# Side-chain replacements in a minibinder against a Nitrosocosmicus ABM domain protein

Target, an ABM domain-containing protein from Nitrosocosmicus (possibly a single domain of it): MSENIHVRAEFLIKEDNVEQFKKLIREMSRAVEVNEPTTLVYQAYFNTDGTKCMVPETYVDSKAVISHNESDASKMILPKIFNIAKLNTLDVYGNPNNELKKLLVGFNSQIFNLYTGFSRKGE

Starting design, a 64-residue minibinder: QESVENMTEEELERAVEELQELLKALNKSDDNSDKKDKLQQILYVIYFHLYVALNRQERARASQ

Predicted starting complex, target first:
Amino acid sequence: MSENIHVRAEFLIKEDNVEQFKKLIREMSRAVEVNEPTTLVYQAYFNTDGTKCMVPETYVDSKAVISHNESDASKMILPKIFNIAKLNTLDVYGNPNNELKKLLVGFNSQIFNLYTGFSRKGE
Amino acid sequence: QESVENMTEEELERAVEELQELLKALNKSDDNSDKKDKLQQILYVIYFHLYVALNRQERARASQ
Repeated sequence: MSENIHVRAEFLIKEDNVEQFKKLIREMSRAVEVNEPTTLVYQAYFNTDGTKCMVPETYVDSKAVISHNESDASKMILPKIFNIAKLNTLDVYGNPNNELKKLLVGFNSQIFNLYTGFSRKGE
Repeated sequence: QESVENMTEEELERAVEELQELLKALNKSDDNSDKKDKLQQILYVIYFHLYVALNRQERARASQ
């Protein structure tokens, strides 16, 4: 069964910061795609005026989540994102290990453990 | 948070724990003001830097 960790982040962005936020999240997504083979999904979805962004992410396991957060891209880009947008929610699906649970405490994350279901290979 | 590199692992762990409690209290607040939002943004930046620094030191110690 999957050790995969799914993350759902919601950002709220003031109109004046929408274009900068889009630039930053595009840079992050590109860096993750190039450098992080254990990050299986990293996508950003915007509402109509760009003031809400949902970022679904999928990692092979808890260690991959930790590695993503320690990456050079995260060190450079995440602080800039936090400075211009509110992280409204950060929720986690799967069975995170203790190290990841400790990180999630600071974000007041809700954890939903896997009960049932499947993921098709390749998408 | 340039001084984070000079903290010991124990100091970092304590700072992370204290910030977790502060963030929990802030997030429970019914205040929806811009001031609360800006404080949360600042605290998440600090939290991220402390967490990255703590993990780096734990990994360095484990590889001794």

The site included two helical stretches of the target, roughly Ile66 to Ile84 and Glu99 to Phe107, along with strand residues Lys86 and Leu87 and nearby loops. The binder's third helix made most of the contacts, and its second helix met the target around Lys102 to Asn108.

All structures and effects on binding were inferred by computation, and none was measured. Each candidate was compared with the working design, the best up to that point.

## 1. Gln40 to Phe

Binder Gln40, in the third helix, only grazed target Lys86 and Leu87. Introducing Phe brought a decline in predicted binding. The complex could not be modelled confidently, so the cause was unclear, and Gln40 stayed.

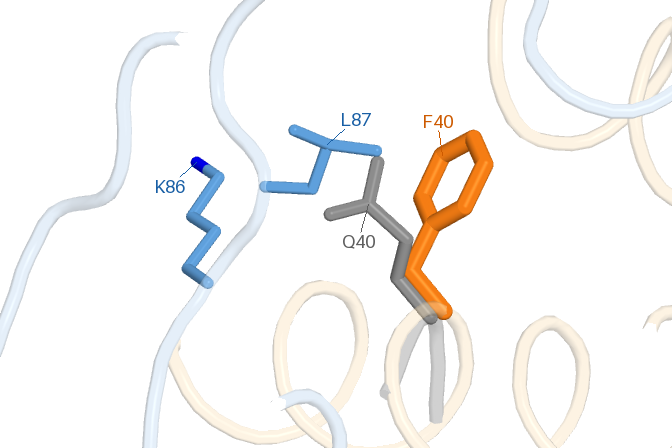
Gln40 to Phe near target Lys86 and Leu87, with the old side chain in gray, the new one in orange and target residues in blue. In every panel, a dashed line is a polar contact in that particular model; the text goes by what most predictions agree on, which may be fewer bonds.

## 2. Asn55 to Arg

Binder Asn55, late in the third helix, lay against target Glu70 and hydrogen-bonded to it. Following replacement with Arg, the complex showed improved predicted binding. Arg55 formed salt bridges with target Glu70 and Glu99, so a long, positive side chain probably suited this acidic patch. Elsewhere, binder Arg56 was no longer close to the like-charged target Lys75, and binder Val45 lost contact with target Phe82. Arg55 entered the working design.

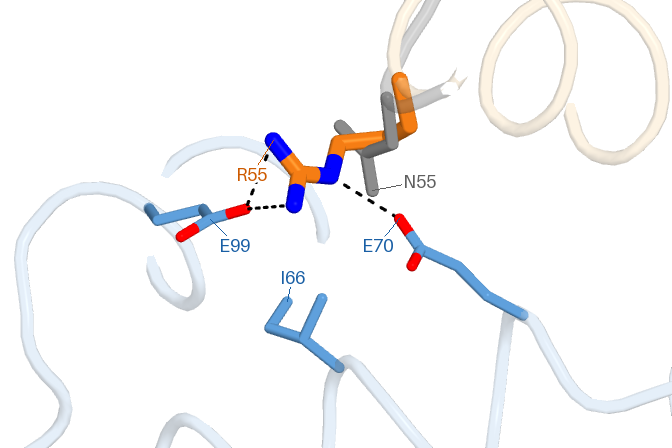
Asn55 to Arg, with target Ile66, Glu70 and Glu99.

## 3. Leu23 to Phe

Binder Leu23, in the second helix, rested on target Gly106. Taken on its own, Phe appeared to strongly disfavor binding in the prediction. No reliable pose emerged. Glycine lets a neighboring helix approach closely, and a rigid ring may have fitted that space poorly. Leu23 was retained.

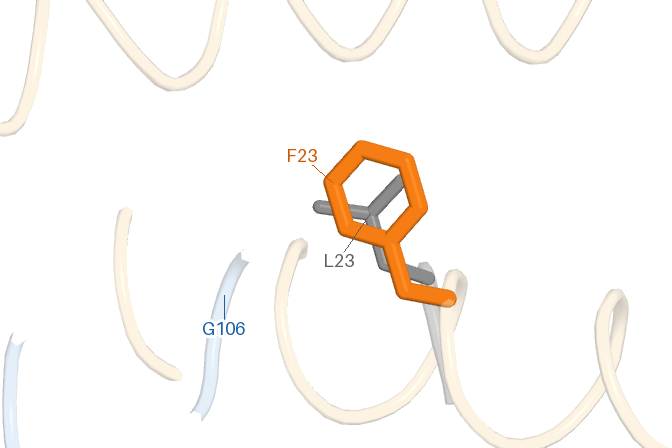
Leu23 to Phe, with target Gly106.

## 4. Glu58 to Asn

Binder Glu58, toward the end of the third helix, made marginal contact with target Lys102. The Asn variant was predicted to bind more weakly than the working design. Asn58 had no consistent target contact, and the distant salt bridge from binder Asp34 to target Lys14 disappeared. Removing a negative charge near Lys102 may have cost some attraction, even without close contact. Glu58 stayed.

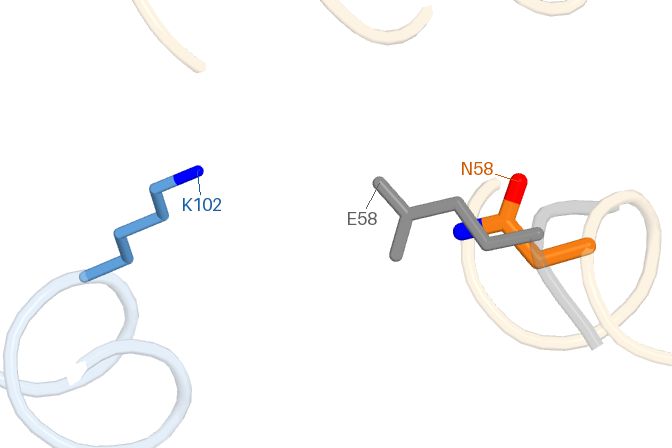
Glu58 to Asn, with target Lys102.

## 5. Gln41 to Leu

Binder Gln41, in the third helix, hydrogen-bonded to the backbone of target Phe82 and Asn83 and lay against Phe82 and Ala85. The predicted change with Leu was a large decrease in binding. The resulting pose was uncertain, but a hydrocarbon side chain cannot hydrogen-bond and might have left that backbone without a partner. Gln41 was kept.

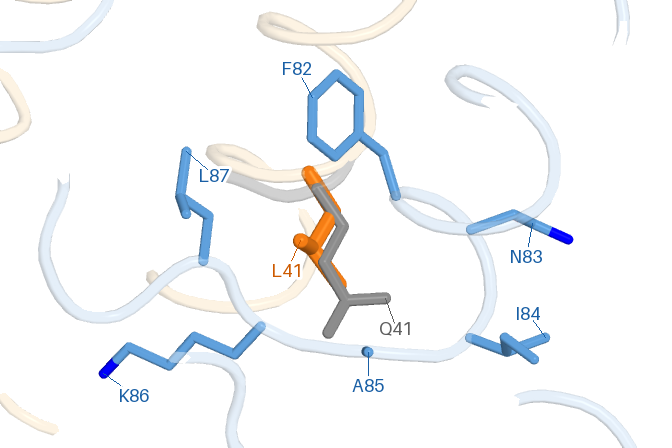
Gln41 to Leu, with target residues Phe82 through Leu87.

## 6. Val45 to Thr

Binder Val45, midway along the third helix, sat against target Pro79. With Thr in place, expected binding was reduced. Thr45 only brushed Pro79 and Phe82. Thr resembles Val in shape but exchanges a methyl for a hydroxyl, probably a poorer match for these nonpolar rings. Val45 remained.

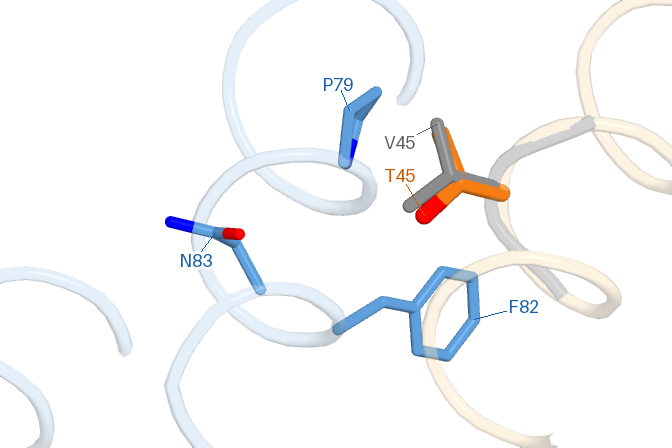
Val45 to Thr, with target Pro79, Phe82 and Asn83.

## 7. Tyr51 to Lys

Binder Tyr51, in the third helix, packed against target Leu103. Introducing Lys produced a steep decline in predicted binding. Lys51 formed a salt bridge with target Glu70 but gave up Leu103. Binder Tyr47 also lost its hydrogen bond to the target Lys102 backbone, and binder Phe48 its contact with target Lys75. The new charge pair apparently could not make up for the lost hydrophobic packing, and the candidate was dropped.

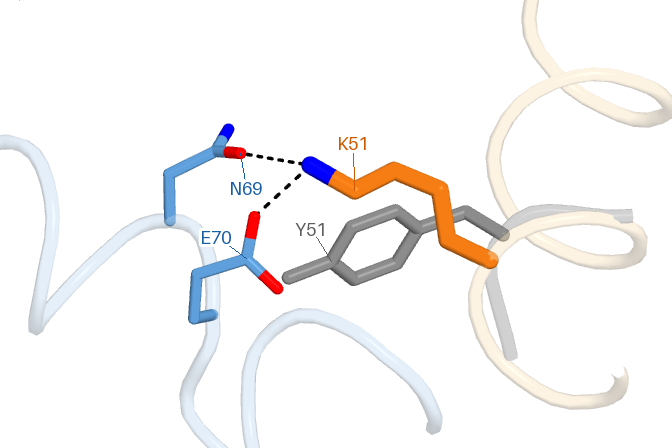
Tyr51 to Lys, with target Asn69 and Glu70 and the old binder superimposed on the new pose.

## 8. Phe48 to Tyr

Binder Phe48, in the third helix, nestled against target Ser74, Lys75, Leu78 and Pro79. After replacement with Tyr, the modelled complex showed improved binding. Tyr48 kept that packing and added hydrogen bonds to the backbone of target Asn69 and Lys75. The hydroxyl likely supplied a polar anchor without disturbing the ring's fit. Tyr48 joined Arg55 in the working design.

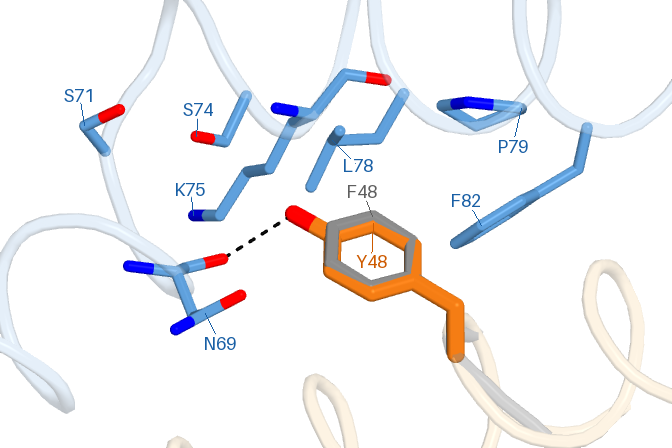
Phe48 to Tyr, with target residues including Asn69, Ser74, Lys75, Leu78 and Pro79.

## 9. Arg59 to Ala

Binder Arg59, near the end of the third helix, formed a salt bridge with target Glu70. By itself, Ala appeared roughly neutral for predicted binding. Ala59 had no lasting contact with the target. The lost bridge may have been redundant because binder Arg55 also engaged Glu70. The working design kept Arg59.

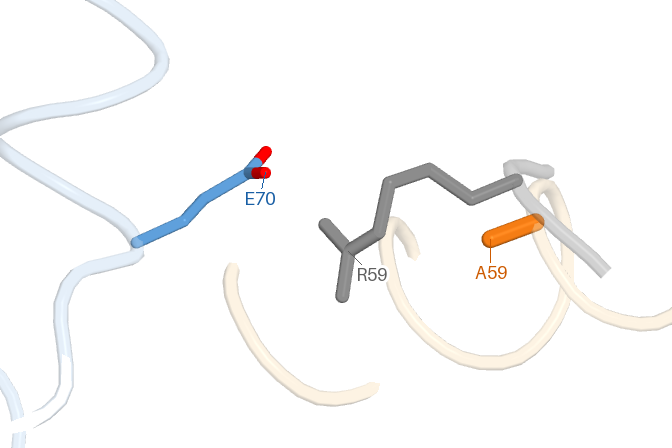
Arg59 to Ala, with target Glu70.

## 10. Tyr48 to Trp

Binder Tyr48 combined packing on target Ser74, Lys75, Leu78 and Pro79 with hydrogen bonds to the Asn69 and Lys75 backbone. Against the working design, the Trp variant was predicted to bind far more weakly. Trp48 retained the packing and the Asn69 bond but lost the Lys75 bond, while binder His49 came away from Pro79. The larger ring system probably fitted poorly where Phe and Tyr had been accommodated. Tyr48 stayed.

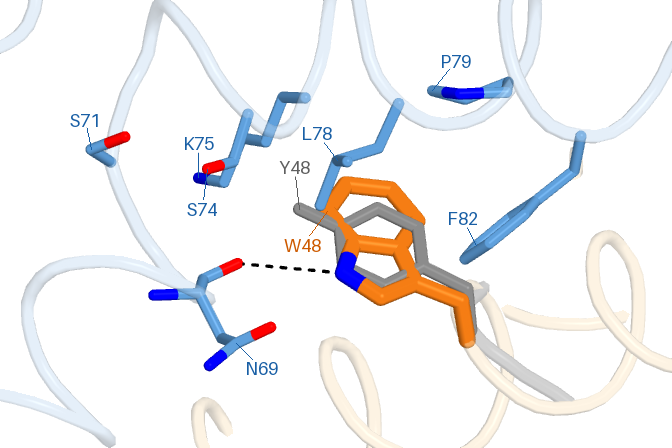
Tyr48 to Trp, with target residues including Asn69, Lys75, Leu78 and Pro79.

## 11. Gln41 to Ser

Binder Gln41 still bonded to the backbone of target Phe82 and Asn83 and touched Ala85. The computed change in binding with Ser was essentially none. Ser41 preserved the Phe82 hydrogen bond and gave up the other contacts. Set beside the Leu result, this suggested that bonding to the backbone mattered more than filling space. Ser41 was not adopted.

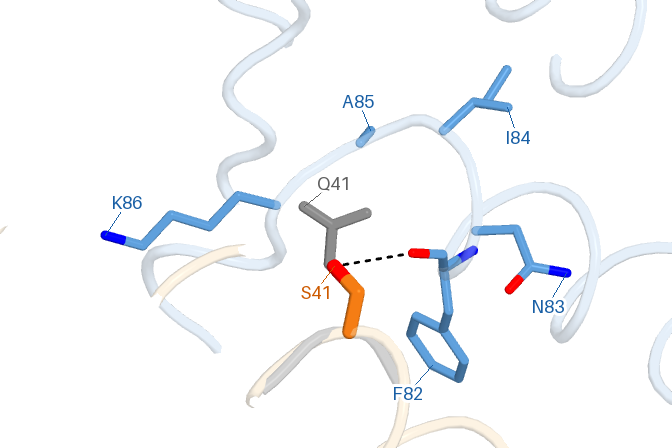
Gln41 to Ser, with target residues Phe82 through Lys86.

## 12. Asn27 to Ser

Binder Asn27, in the second helix, lay against target loop residue Asn108. With Ser applied, predicted binding was about maintained. Ser27 kept the contact and added a hydrogen bond to Asn108, which may have offered little over bonding to water. Asn27 remained.

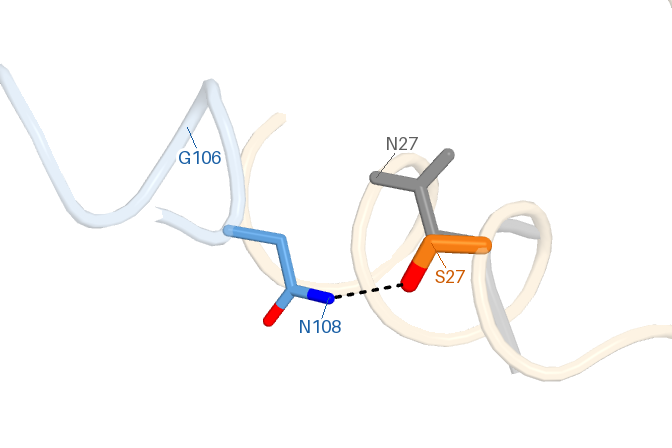
Asn27 to Ser, with target Gly106 and Asn108.

## 13. Leu23 to Phe

Binder Leu23 still rested on target Gly106, now in a design carrying Tyr48. Introducing Phe here gave a sharp decline in predicted binding. Phe23 scarcely reached Gly106, and binder Gln41 lost its hydrogen bond to the target Phe82 backbone. The ring may have shifted how the binder sat on the target. Leu23 was kept.

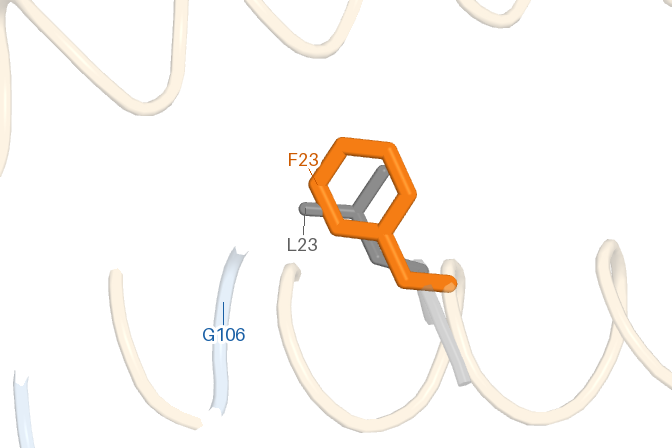
Leu23 to Phe, with target Gly106.

## 14. Asp37 to Tyr

Binder Asp37, early in the third helix, lay against target Lys86 and formed a salt bridge with it. Following replacement with Tyr, the complex showed greatly impaired predicted binding. Tyr37 touched target Lys14, Ala85 and Lys86 and hydrogen-bonded to the Lys86 backbone, but the salt bridge was gone. Negative charge likely counted for more than extra surface beside these lysines. Asp37 stayed.

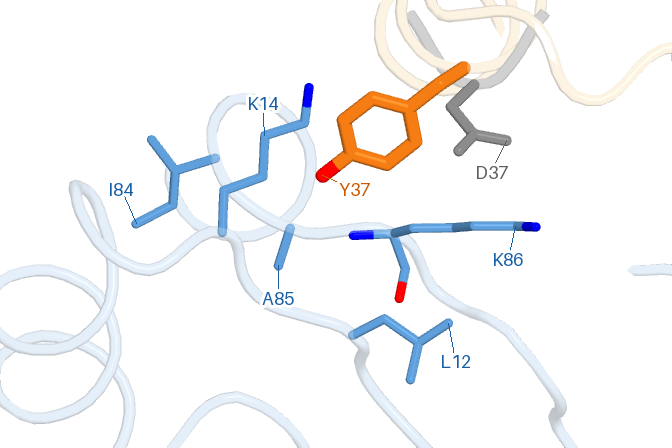
Asp37 to Tyr, with target residues including Lys14, Ala85 and Lys86.

## 15. Gln41 to Trp

Binder Gln41 reached the backbone of target Phe82 and Asn83, beside Ala85. Taken alone, Trp appeared strongly unfavorable for predicted binding. The binder could not be placed with confidence. Together with Leu and Ser, this suggested a position suited to slim polar side chains rather than bulky hydrophobic ones. Gln41 was retained.

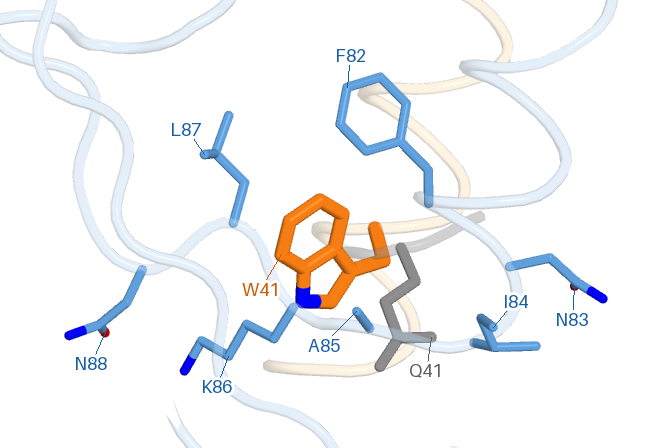
Gln41 to Trp, with target residues Phe82 through Asn88.

## 16. Tyr51 to Met

Binder Tyr51 still leaned on target Leu103. The Met variant was predicted to bind more tightly than the working design. Met51 kept the Leu103 contact, binder Glu58 gained a salt bridge with target Lys102, and binder Tyr48 traded contact with target Ser74 for Asn69. Flexible and, unlike Lys, uncharged, Met may have preserved hydrophobic packing while letting its neighbors settle. It was carried forward.

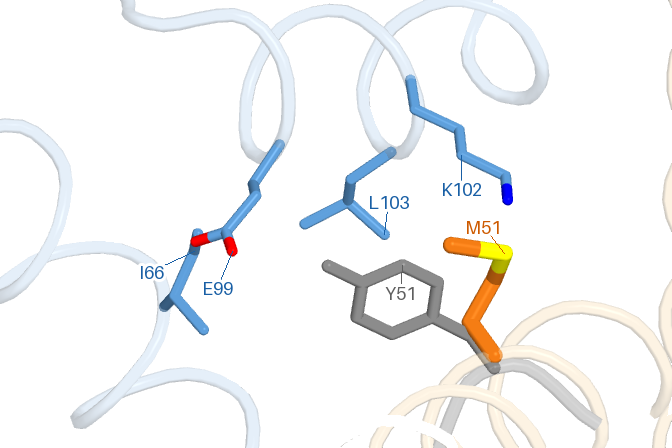
Tyr51 to Met, with target Ile66, Glu99, Lys102 and Leu103.

## 17. Leu23 to Tyr

Binder Leu23 remained against target Gly106. The predicted change with Tyr was a large decrease in binding. No dependable pose was obtained, although the parallel with Phe suggested that aromatic rings fitted poorly here. Leu23 stayed.

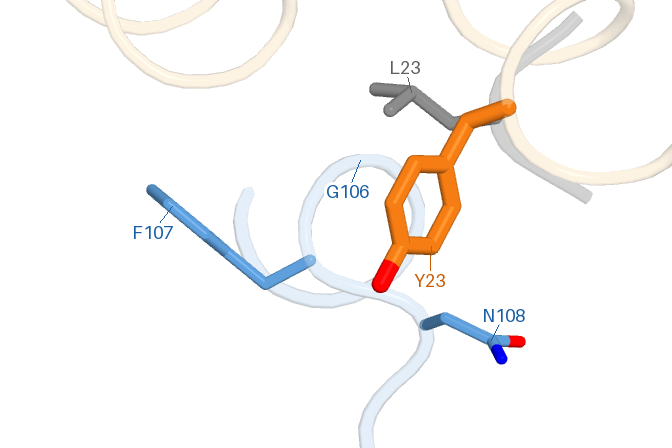
Leu23 to Tyr, with target Gly106, Phe107 and Asn108.

## The final design

The best design was candidate 16, combining Asn55 to Arg, Phe48 to Tyr and Tyr51 to Met. It was predicted to bind far better than the starting design, with a confidently modelled interface.

Final sequence: QESVENMTEEELERAVEELQELLKALNKSDDNSDKKDKLQQILYVIYYHLMVALRRQERARASQ

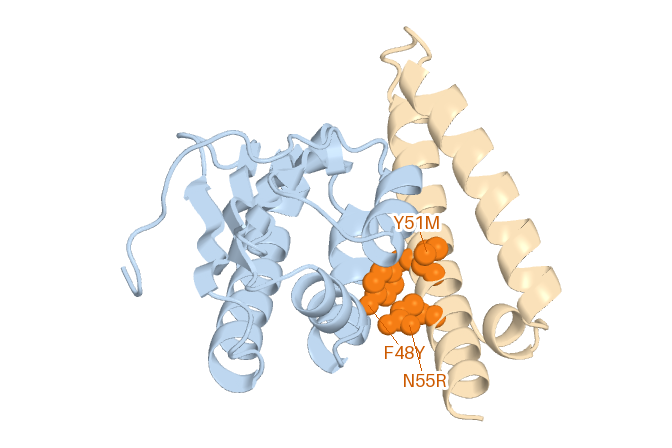
The final complex, with the target in pale blue, the binder in pale orange and side chains that differ from the start as orange spheres.

## What the predictions favored

The predictions favored a largely hydrophobic core: binder Val45 on target Pro79, Met51 on Leu103, Leu23 on Gly106, and Tyr48 packing on Leu78 and Pro79 while hydrogen-bonding to nearby backbone. Binder Tyr44 and Tyr47 also met target Phe107, and Gln20 bonded to the Lys102 backbone, but these were never varied.

Around the core, complementary charges were favored: binder Arg55 for target Glu70 and Glu99, Asp37 for Lys86, and probably Glu58 for Lys102. Binder position 41 suited a polar side chain, Gln or Ser, able to bond to the target Phe82 backbone. Ser27 and Ala59 were tolerated.

On the binder, the predictions argued against aromatic rings at 23, 37 and 40, Leu or Trp at 41, Thr at 45, Trp at 48, Lys at 51 and Asn at 58. A new hydrogen bond or salt bridge was not enough when it came at the expense of hydrophobic packing or a well-placed charge.